# Designing a minibinder against a Benincaseae CCHC-type zinc finger protein

This site poses a problem of mixed chemistry: its largely helical surface sets aromatic and aliphatic side chains among charged ones. A binder has to cover nonpolar surface without stranding polar groups away from water. The target is a CCHC-type zinc finger protein from Benincaseae, possibly just one domain of it.

Target sequence: MTTAKEVWDTLQKKYDTEEARLKKYAISQYLRYQMTDDKFVEAQSHEIQKIAHEIISEGMPLDDQFQVAVIIDKLPPLWKDFKNTLRHKTKEFLLESLITRLMIEEEVRKQDKKEEVNAIPKKKPTVVLKSDLKPKGNKMK

Starting binder: MNPAEVRREIRRMMRFVKVELQVYRWLLWTGGDGAEEYRREIEELERIMRFLERLEAMDDEELMAAVN

Here is the predicted structure of the unmutated complex.
């Protein structure tokens, strides 16, 4: 490396190609994480956050909104409908408030599974009448 | 490029260099067979970081003279 211009040009060329490689090593591990239905979402969210903190601490800051989006995108398969609801609301969350909301949703799902197991469940169609609308919060204490 | 664009490029490359350093330092820490290669990569990345830090410290006039 002889002149500053020559060094600059070399680095620009390197980091065009290197950008793709770094994304493959540093980000791909983070983005390969996929939550599964057989573990608690709260614990898996902390695992994803730990990977992100490692990337940030290594000199690649990850925006809070990006981290929120990744956690939402990685929700387990049975959470698909909830995930789709959250995709349009990512700007409403900080990481901490998202984790709190996931904990609440996970508690609701645990309660629904208990009711399903205890009552031999065959979900009957509900005809919605103008006087029969039930609030969503009727299931929550 | 104007000075703001050059400074954004400096900062972008510094972020990648920082990530690369931590990846190679982590690989070295794991004790794999490529330790000599990882050390060479770290040394090169440290030289690159010092160069980028020198450019970052320049005023706009010096910077544009250096990269043009």
């Amino acid at each position: 490396m002889t002149t500053a211009k020559e060094v600059w040009d070399t680095l620009q060329k390197k980091y065009d190609t290197e950008e793709a490689r770094l994304k493959k090593y540093a980000i791909s591990q983070y983005l390969r994480y996929q939550m599964t239905d057989d573990k608690f979402v709260e614990a898996q969210s902390h695992e994803i956050q730990k990977i992100a903190h490692e990337i940030i601490s290594e000199g690649m800051p990850l925006d809070d909104q990006f981290q929120v989006a990744v956690i939402i995108d990685k929700l387990p398969p049975l959470w698909k409908d909830f995930k789709n609801t959250l995709r349009h609301k990512t700007k409403e969350f900080l990481l901490e408030s998202l984790i709190t909301r996931l904990m609440i949703e996970e508690e609701v799902r645990k309660q629904d599974k208990k009711e399903e197991v205890n009552a031999i469940p065959k979900k009957k169609p509900t005809v919605v009448l103008k006087s029969d609308l039930k609030p969503k919060g009727n299931k929550m204490k | 490029m104007n000075p703001a664009e050059v400074r954004r490029e400096i900062r972008r490359m510094m972020r990648f260099v920082k990530v690369e350093l931590q990846v190679y330092r982590w690989l070295l820490w794991t004790g794999g067979d490529g330790a000599e290669e990882y050390r060479r990569e770290i040394e090169e990345l440290e030289r690159i970081m010092r160069f980028l830090e020198r450019l970052e410290a320049m005023d706009d006039e010096e910077l544009m003279a250096a990269v043009n």

The starting design, a 68-residue minibinder with three helices, rests mainly on the target's Trp8, Leu11 and Tyr15. All structures and binding changes here come from computation, not from observation. Each step makes replacements in the template, the best binder so far, and is judged against it.

## Step 1

For the variant with Lys18 to Ser and Asp59 to Ser, binding probably persists unchanged. Neither position, in helix 1 and a loop respectively, holds a steady target contact before or after. The pose shifts and the binder's Met13 leaves the target's Gln12. The template stays.

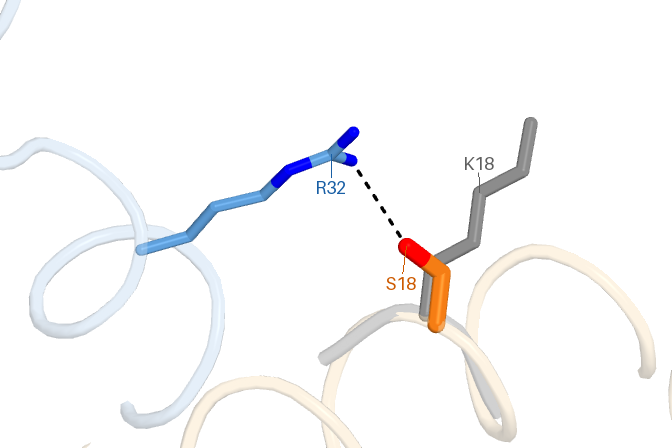
Lys18 to Ser near target Arg32, with the old binder overlaid on the new pose; old side chains are gray, new ones orange and target residues blue. The close-ups each come from a single predicted structure, whose polar contacts are dashed; the description keeps to bonds found in a majority of the models.

## Step 2

With Val23 to Phe and Ile48 to Glu, the binder ends up binding far better in the prediction. In helix 1, Val23 has no steady partner, whereas Phe reaches the target's Ile27, Tyr30, Met60 and Leu62, a nonpolar patch suited to an aromatic ring. In helix 2, Glu48 keeps the contact with target Leu11 and adds a salt bridge to Lys14 and a hydrogen bond to Tyr15. The pose shifts, and the binder's Glu20 gives up its own bond to that tyrosine. Either replacement may contribute, and both enter the template.

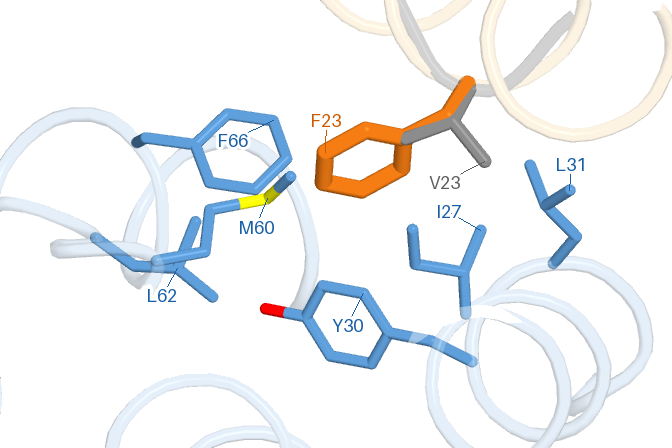
Val23 to Phe among target Ile27, Tyr30, Met60 and Leu62, with the old binder overlaid on the new pose.

## Step 3

Given Leu52 to Glu and Val67 to Glu, the binder is predicted to fall far short of the template. Leu52 in helix 2 lies against target Leu11, and Val67 in helix 3 against Trp8. The glutamates largely lose these contacts, plausibly because carboxylates favor water over nonpolar neighbors. Neither is kept.

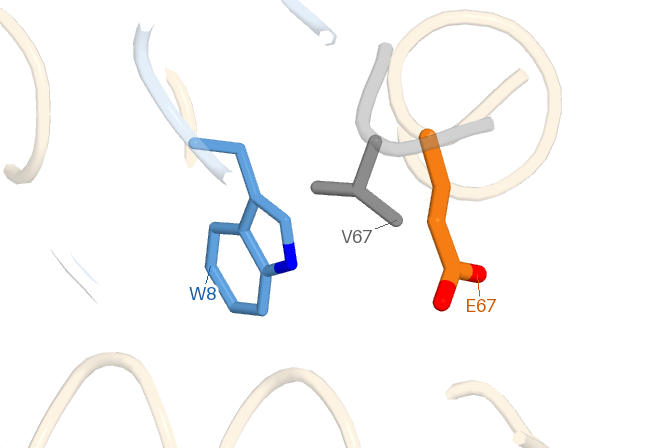
Val67 to Glu beside target Trp8.

## Step 4

The modeled complex suggests that Val19 to Asn with Leu45 to Trp greatly loosens binding. Val19 in helix 1 rests on the target's Lys24 and Ile27; Asn19 instead makes a backbone hydrogen bond with His53 in a shifted pose. Trp45 in helix 2 packs against target Lys14, which leucine only grazes. The new contacts apparently cannot replace the old seating, and the template stands.

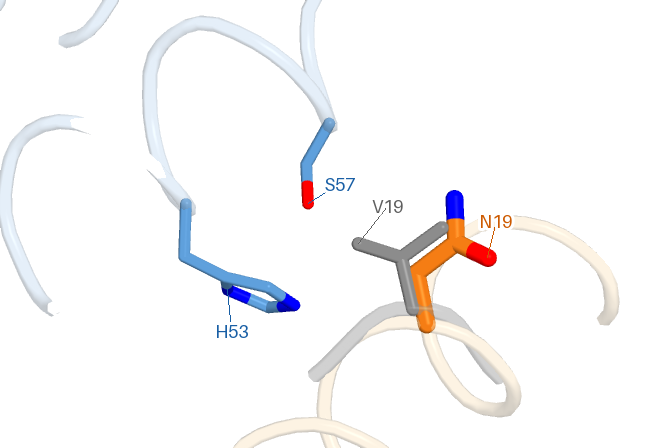
Val19 to Asn near target His53 and Ser57, with the old binder overlaid on the new pose.

## Step 5

What Glu9 to Ile and Glu48 to Ile do to predicted binding is weaken it sharply. The isoleucines still touch the target's Trp8 and Leu11 respectively, but cannot form the hydrogen bonds to Gln12 and Tyr15 or the salt bridge to Lys14. The binder's Glu20 regains its bond to target Tyr15, seemingly too little compensation. Both glutamates stay.

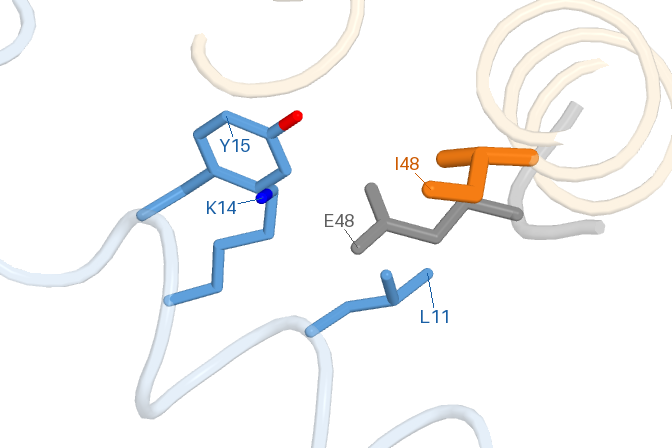
Glu48 to Ile beside target Leu11, Lys14 and Tyr15.

## Step 6

For the variant with Phe16 to Leu and Trp26 to Tyr, both in helix 1, binding probably deteriorates. The pose shifts, and Leu16 keeps target Tyr15 but trades Ala20, Arg21 and Lys24 for Glu18 and Leu22. Trp26 spans the target's Tyr30, Leu31, Phe66, Val70 and Lys74 and hydrogen-bonds to Asp73, while Tyr26 here only brushes Leu31. The loss may reflect the altered pose, and the pair is dropped.

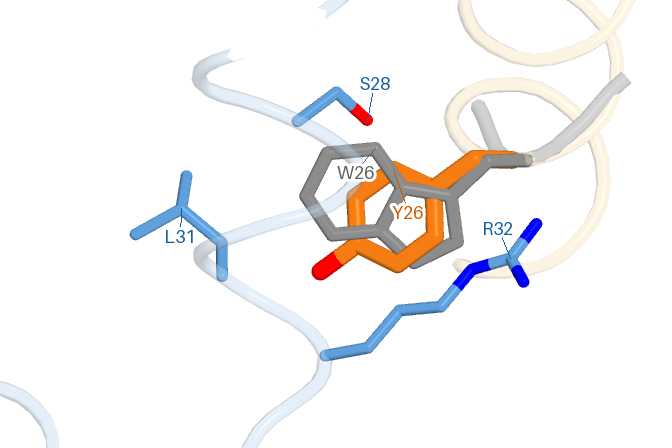
Trp26 to Tyr near target Ser28, Leu31 and Arg32, with the old binder overlaid on the new pose.

## Step 7

As for Arg15 to Glu with Phe16 to Tyr, the binder ends up with better predicted binding. Position 15 in helix 1 only skims target Lys24 either way, and Tyr16 keeps the phenylalanine's partners: Tyr15, Ala20, Arg21 and Lys24. The contacts do not explain the gain, though reversing a positive charge near these basic residues could help. Both carry forward.

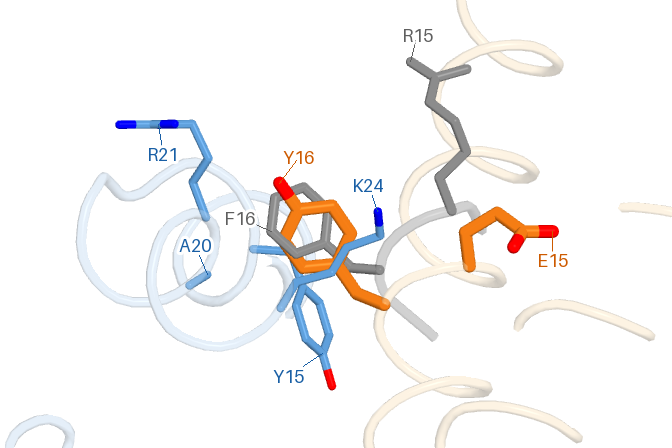
Arg15 to Glu and Phe16 to Tyr beside target Tyr15, Ala20, Arg21 and Lys24.

## Step 8

With Met13 to Ile and Phe51 to Leu, the binder is expected to perform like the template. Ile13 in helix 1 loses target Leu11 but keeps Trp8, Gln12 and Tyr15. Leu51 in helix 2 retains only Val7, giving up Ala4, Trp8 and Leu11. Thinner packing seems tolerable here, but the template stays.

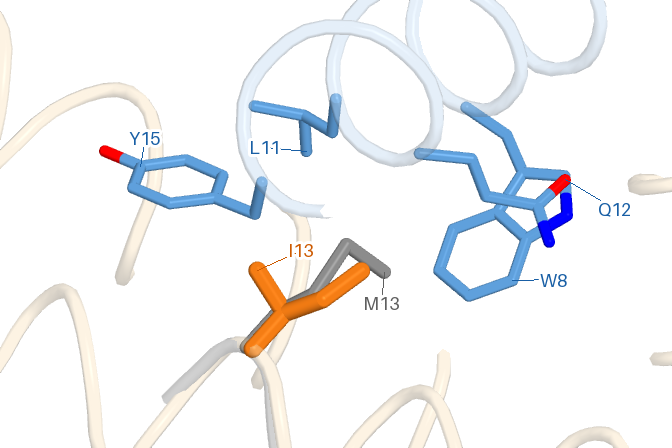
Met13 to Ile beside target Trp8, Leu11, Gln12 and Tyr15.

## Step 9

The modeled complex suggests that Arg12 to Ala with Leu52 to Met leaves binding about the same. Ala12 in helix 1 loses the hydrogen bond to the backbone of target Tyr15, and Met52 barely reaches Leu11. Neither contact looks essential, and the template is unchanged.

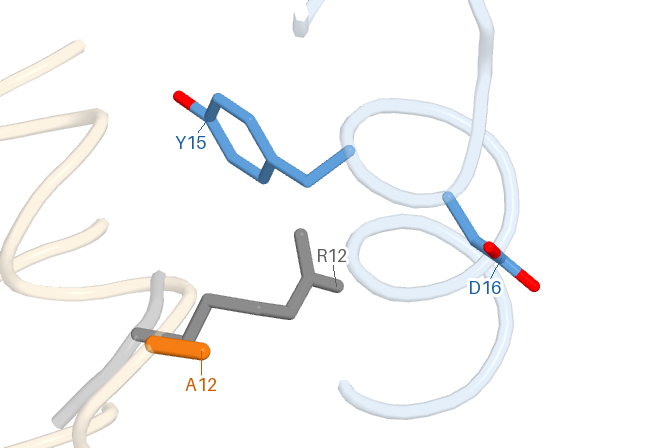
Arg12 to Ala near target Tyr15 and Asp16.

## Step 10

Val6 to Pro and Tyr16 to Trp together weaken predicted binding. Pro6 still touches target Trp8, while Trp16 loses Ala20. Proline may strain helix 1, or the larger ring may fit less well; the contacts do not settle it. Neither is kept.

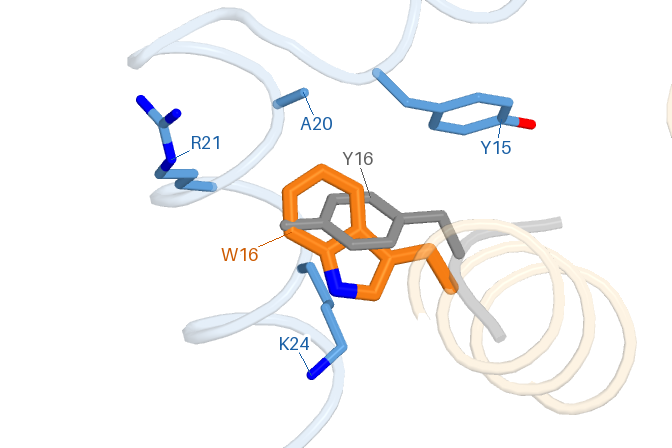
Tyr16 to Trp beside target Tyr15, Ala20, Arg21 and Lys24.

## Step 11

For the variant with Ile10 to Val and Phe23 to Ser, binding probably worsens. Val10 in helix 1 preserves the contact with target Trp8. Ser23 keeps only Met60, leaving the target's Ile27, Tyr30, Ile55 and Leu62. That uncovered patch is the likelier cause, and the template stands.

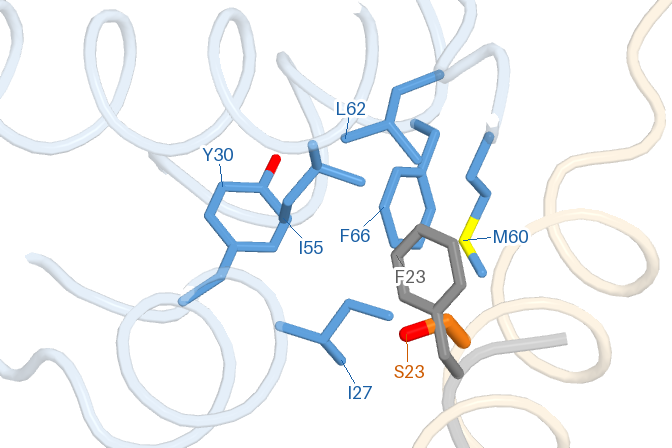
Phe23 to Ser facing target Ile27, Tyr30, Ile55, Met60 and Leu62.

## Step 12

With Glu20 to Asp and Phe23 to Gly, the binder ends up binding worse in the model. The shorter Asp20 loses a salt bridge to target Lys23, and Gly23 has no steady contact. The binder's Leu27 picks up target Met60, apparently a poor substitute for the ring. The pair is dropped.

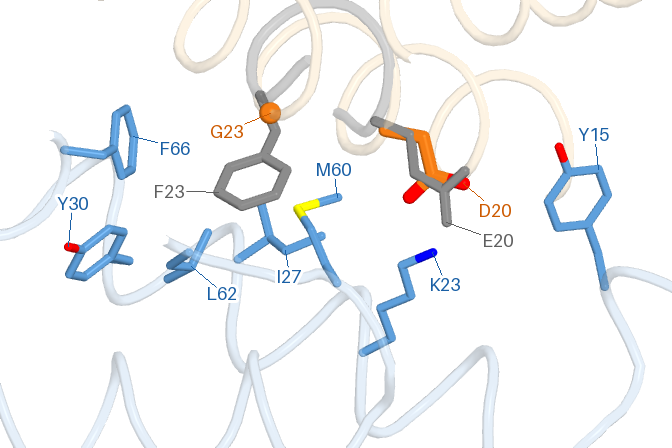
Glu20 to Asp and Phe23 to Gly near target Lys23, Ile27, Tyr30 and Met60.

## Step 13

Carrying Thr30 to Met and Glu48 to Asp, the binder is predicted to match the template. Met30 in helix 1 adds target Ala69 to the existing Phe66 contact. Asp48 keeps the salt bridge to target Lys14 and the hydrogen bond to Tyr15, suggesting that the carboxylate matters more than its reach. The template stays.

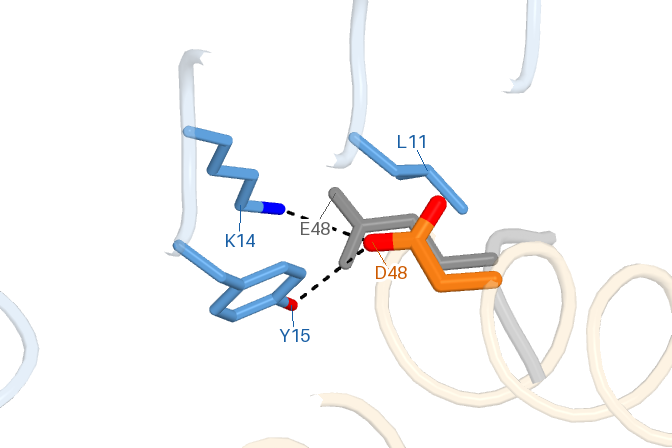
Glu48 to Asp beside target Leu11, Lys14 and Tyr15.

## Step 14

The modeled complex suggests that Tyr16 to Leu with Thr30 to Lys makes little difference to binding. Leu16 keeps the target's Tyr15 and Lys24 but loses Ala20 and Arg21, while Lys30 gains a salt bridge to Asp73. The effects may cancel, or both may be small. Neither is adopted.

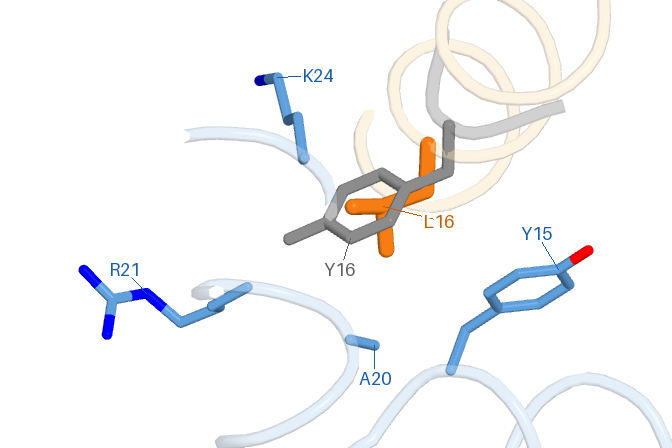
Tyr16 to Leu beside target Tyr15, Ala20, Arg21 and Lys24.

## Step 15

Ile10 to Val and Leu55 to Met leave predicted binding as it is. Both new side chains remain nonpolar and still meet target Trp8, from helices 1 and 2 respectively. This tolerance of Val10 points further toward Ser23 as the trouble in step 11. The template is retained.

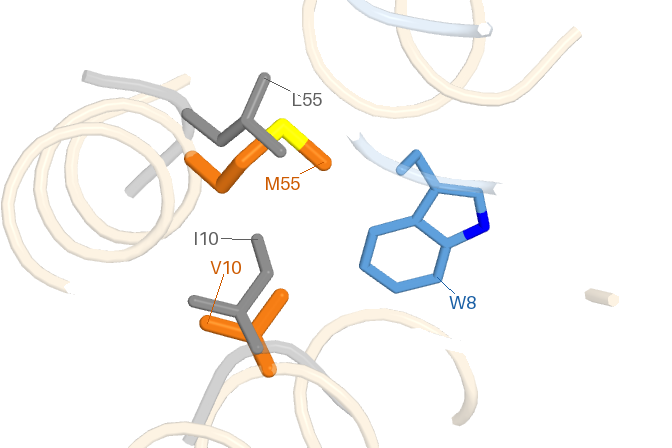
Ile10 to Val and Leu55 to Met around target Trp8.

## Step 16

For the variant with Glu9 to Asp and Phe51 to Ser, binding probably holds steady. Both smaller side chains pull back from target Trp8, as does the binder's Leu55, while its Val67 gains a backbone hydrogen bond with target Lys5. The ring at 51 again seems dispensable, though the template stays.

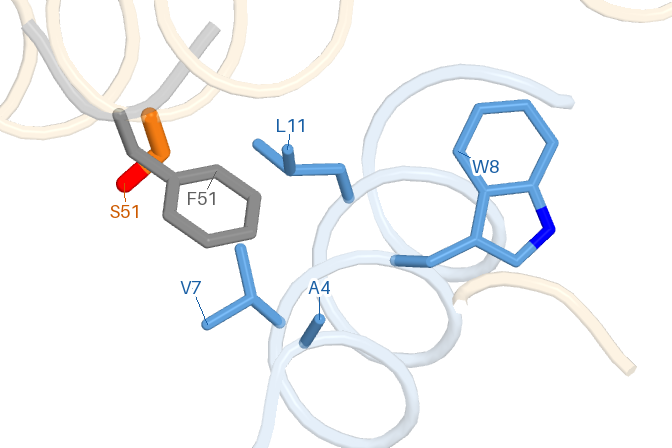
Phe51 to Ser facing target Ala4, Val7, Trp8 and Leu11.

## Step 17

As for Gln22 to Glu with Phe51 to Tyr, the binder is expected to bind about as well as before. Glu22 in helix 1 keeps the contact with target Leu31. Tyr51 preserves the ring's packing and adds hydrogen bonding to the target backbone at Ala4 and Trp8, perhaps only replacing bonds to water. Neither carries forward.

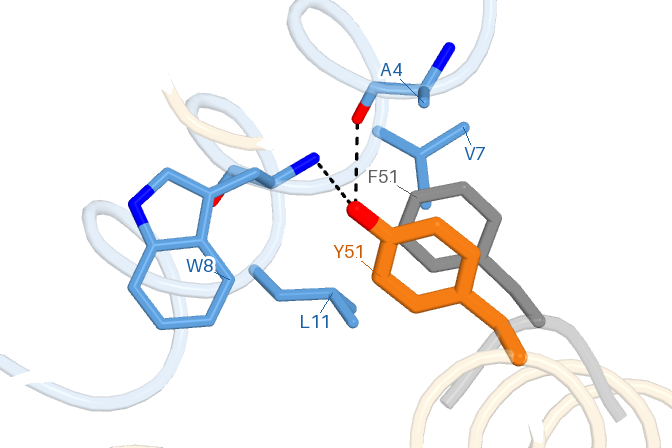
Phe51 to Tyr beside target Ala4, Val7, Trp8 and Leu11.

## Step 18

Given Tyr16 to Arg and Phe23 to Trp, the binder is predicted to underperform the template. Both keep their packing partners and add hydrogen bonds to the target backbone, at Tyr15 and Pro61 respectively, so the contacts do not explain the loss. Arg16 may be repelled by target Arg21 and Lys24, or Trp23 may crowd its patch. The template stands.

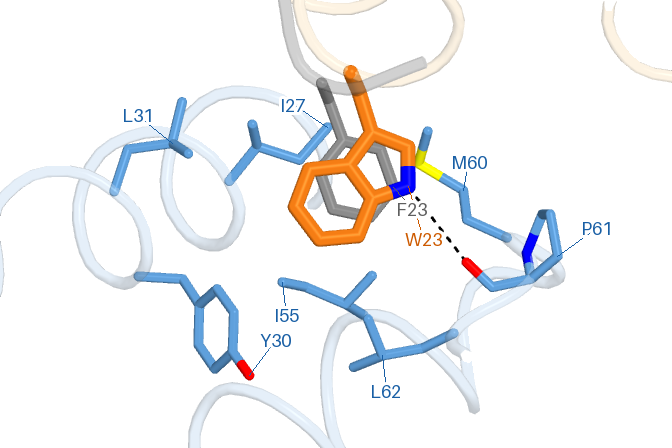
Phe23 to Trp among target Ile27, Tyr30, Ile55, Met60, Pro61 and Leu62.

## Step 19

The modeled complex suggests that Trp26 to Tyr with Thr30 to Val greatly tightens binding. Tyr26 gives up the target's Tyr30 and Phe66, keeps Leu31, Val70 and Lys74, and hydrogen-bonds to Asp73. Val30 moves from Phe66 to Ala69 and Asp73. Elsewhere, binder Tyr24 meets target Pro61, binder Ala35 meets Phe66, and binder Asp33 forms a salt bridge with Lys91. Tyr26 also appears in step 6, in another pose and with other neighbors, so its value likely depends on context. Both replacements are kept.

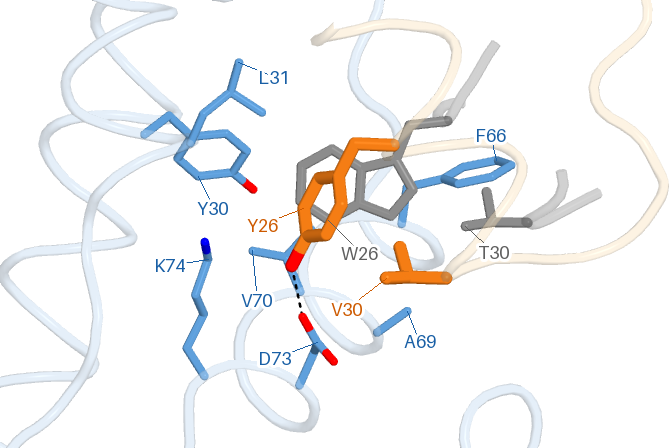
Trp26 to Tyr and Thr30 to Val near target Leu31, Phe66, Ala69, Val70, Asp73 and Lys74.

## What the target wants

The best design comes from step 19 and is predicted to bind far better than the start, with a confidently modeled interface. It carries Glu15, Tyr16, Phe23, Tyr26, Val30 and Glu48.

Final binder: MNPAEVRREIRRMMEYVKVELQFYRYLLWVGGDGAEEYRREIEELEREMRFLERLEAMDDEELMAAVN

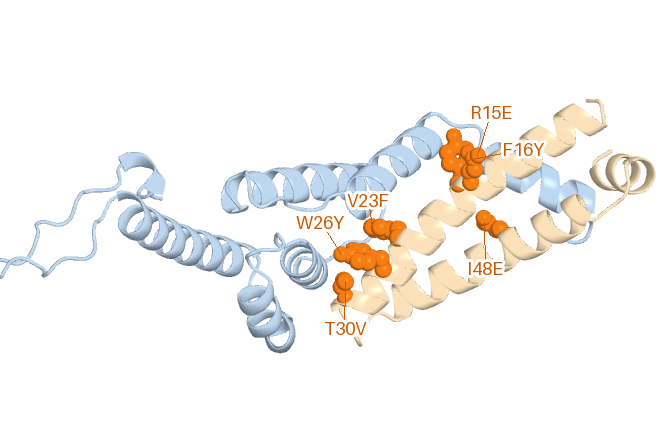
The final complex, with the target pale blue, the binder pale orange and side chains that differ from the start as orange spheres.

Because replacements come in pairs, individual roles are inferred. The predictions favor phenylalanine at binder position 23, covering the target's Ile27, Tyr30, Ile55 and Met60, and a carboxylate at 48 that engages target Lys14 and Tyr15. They also favor Tyr26 together with Val30 around target Asp73, and Glu15 together with Tyr16 near target Arg21 and Lys24.

Around the target's Trp8 and Leu11, modest nonpolar swaps at binder positions 10, 13, 52 and 55 seem tolerated, and 51 accepts even serine. The predictions argue against glutamates together at 52 and 67, isoleucines together at 9 and 48, and the pairing of Asn19 with Trp45. Variants with serine, glycine or tryptophan at 23, or tryptophan or arginine at 16, also fare worse, even when they add hydrogen bonds.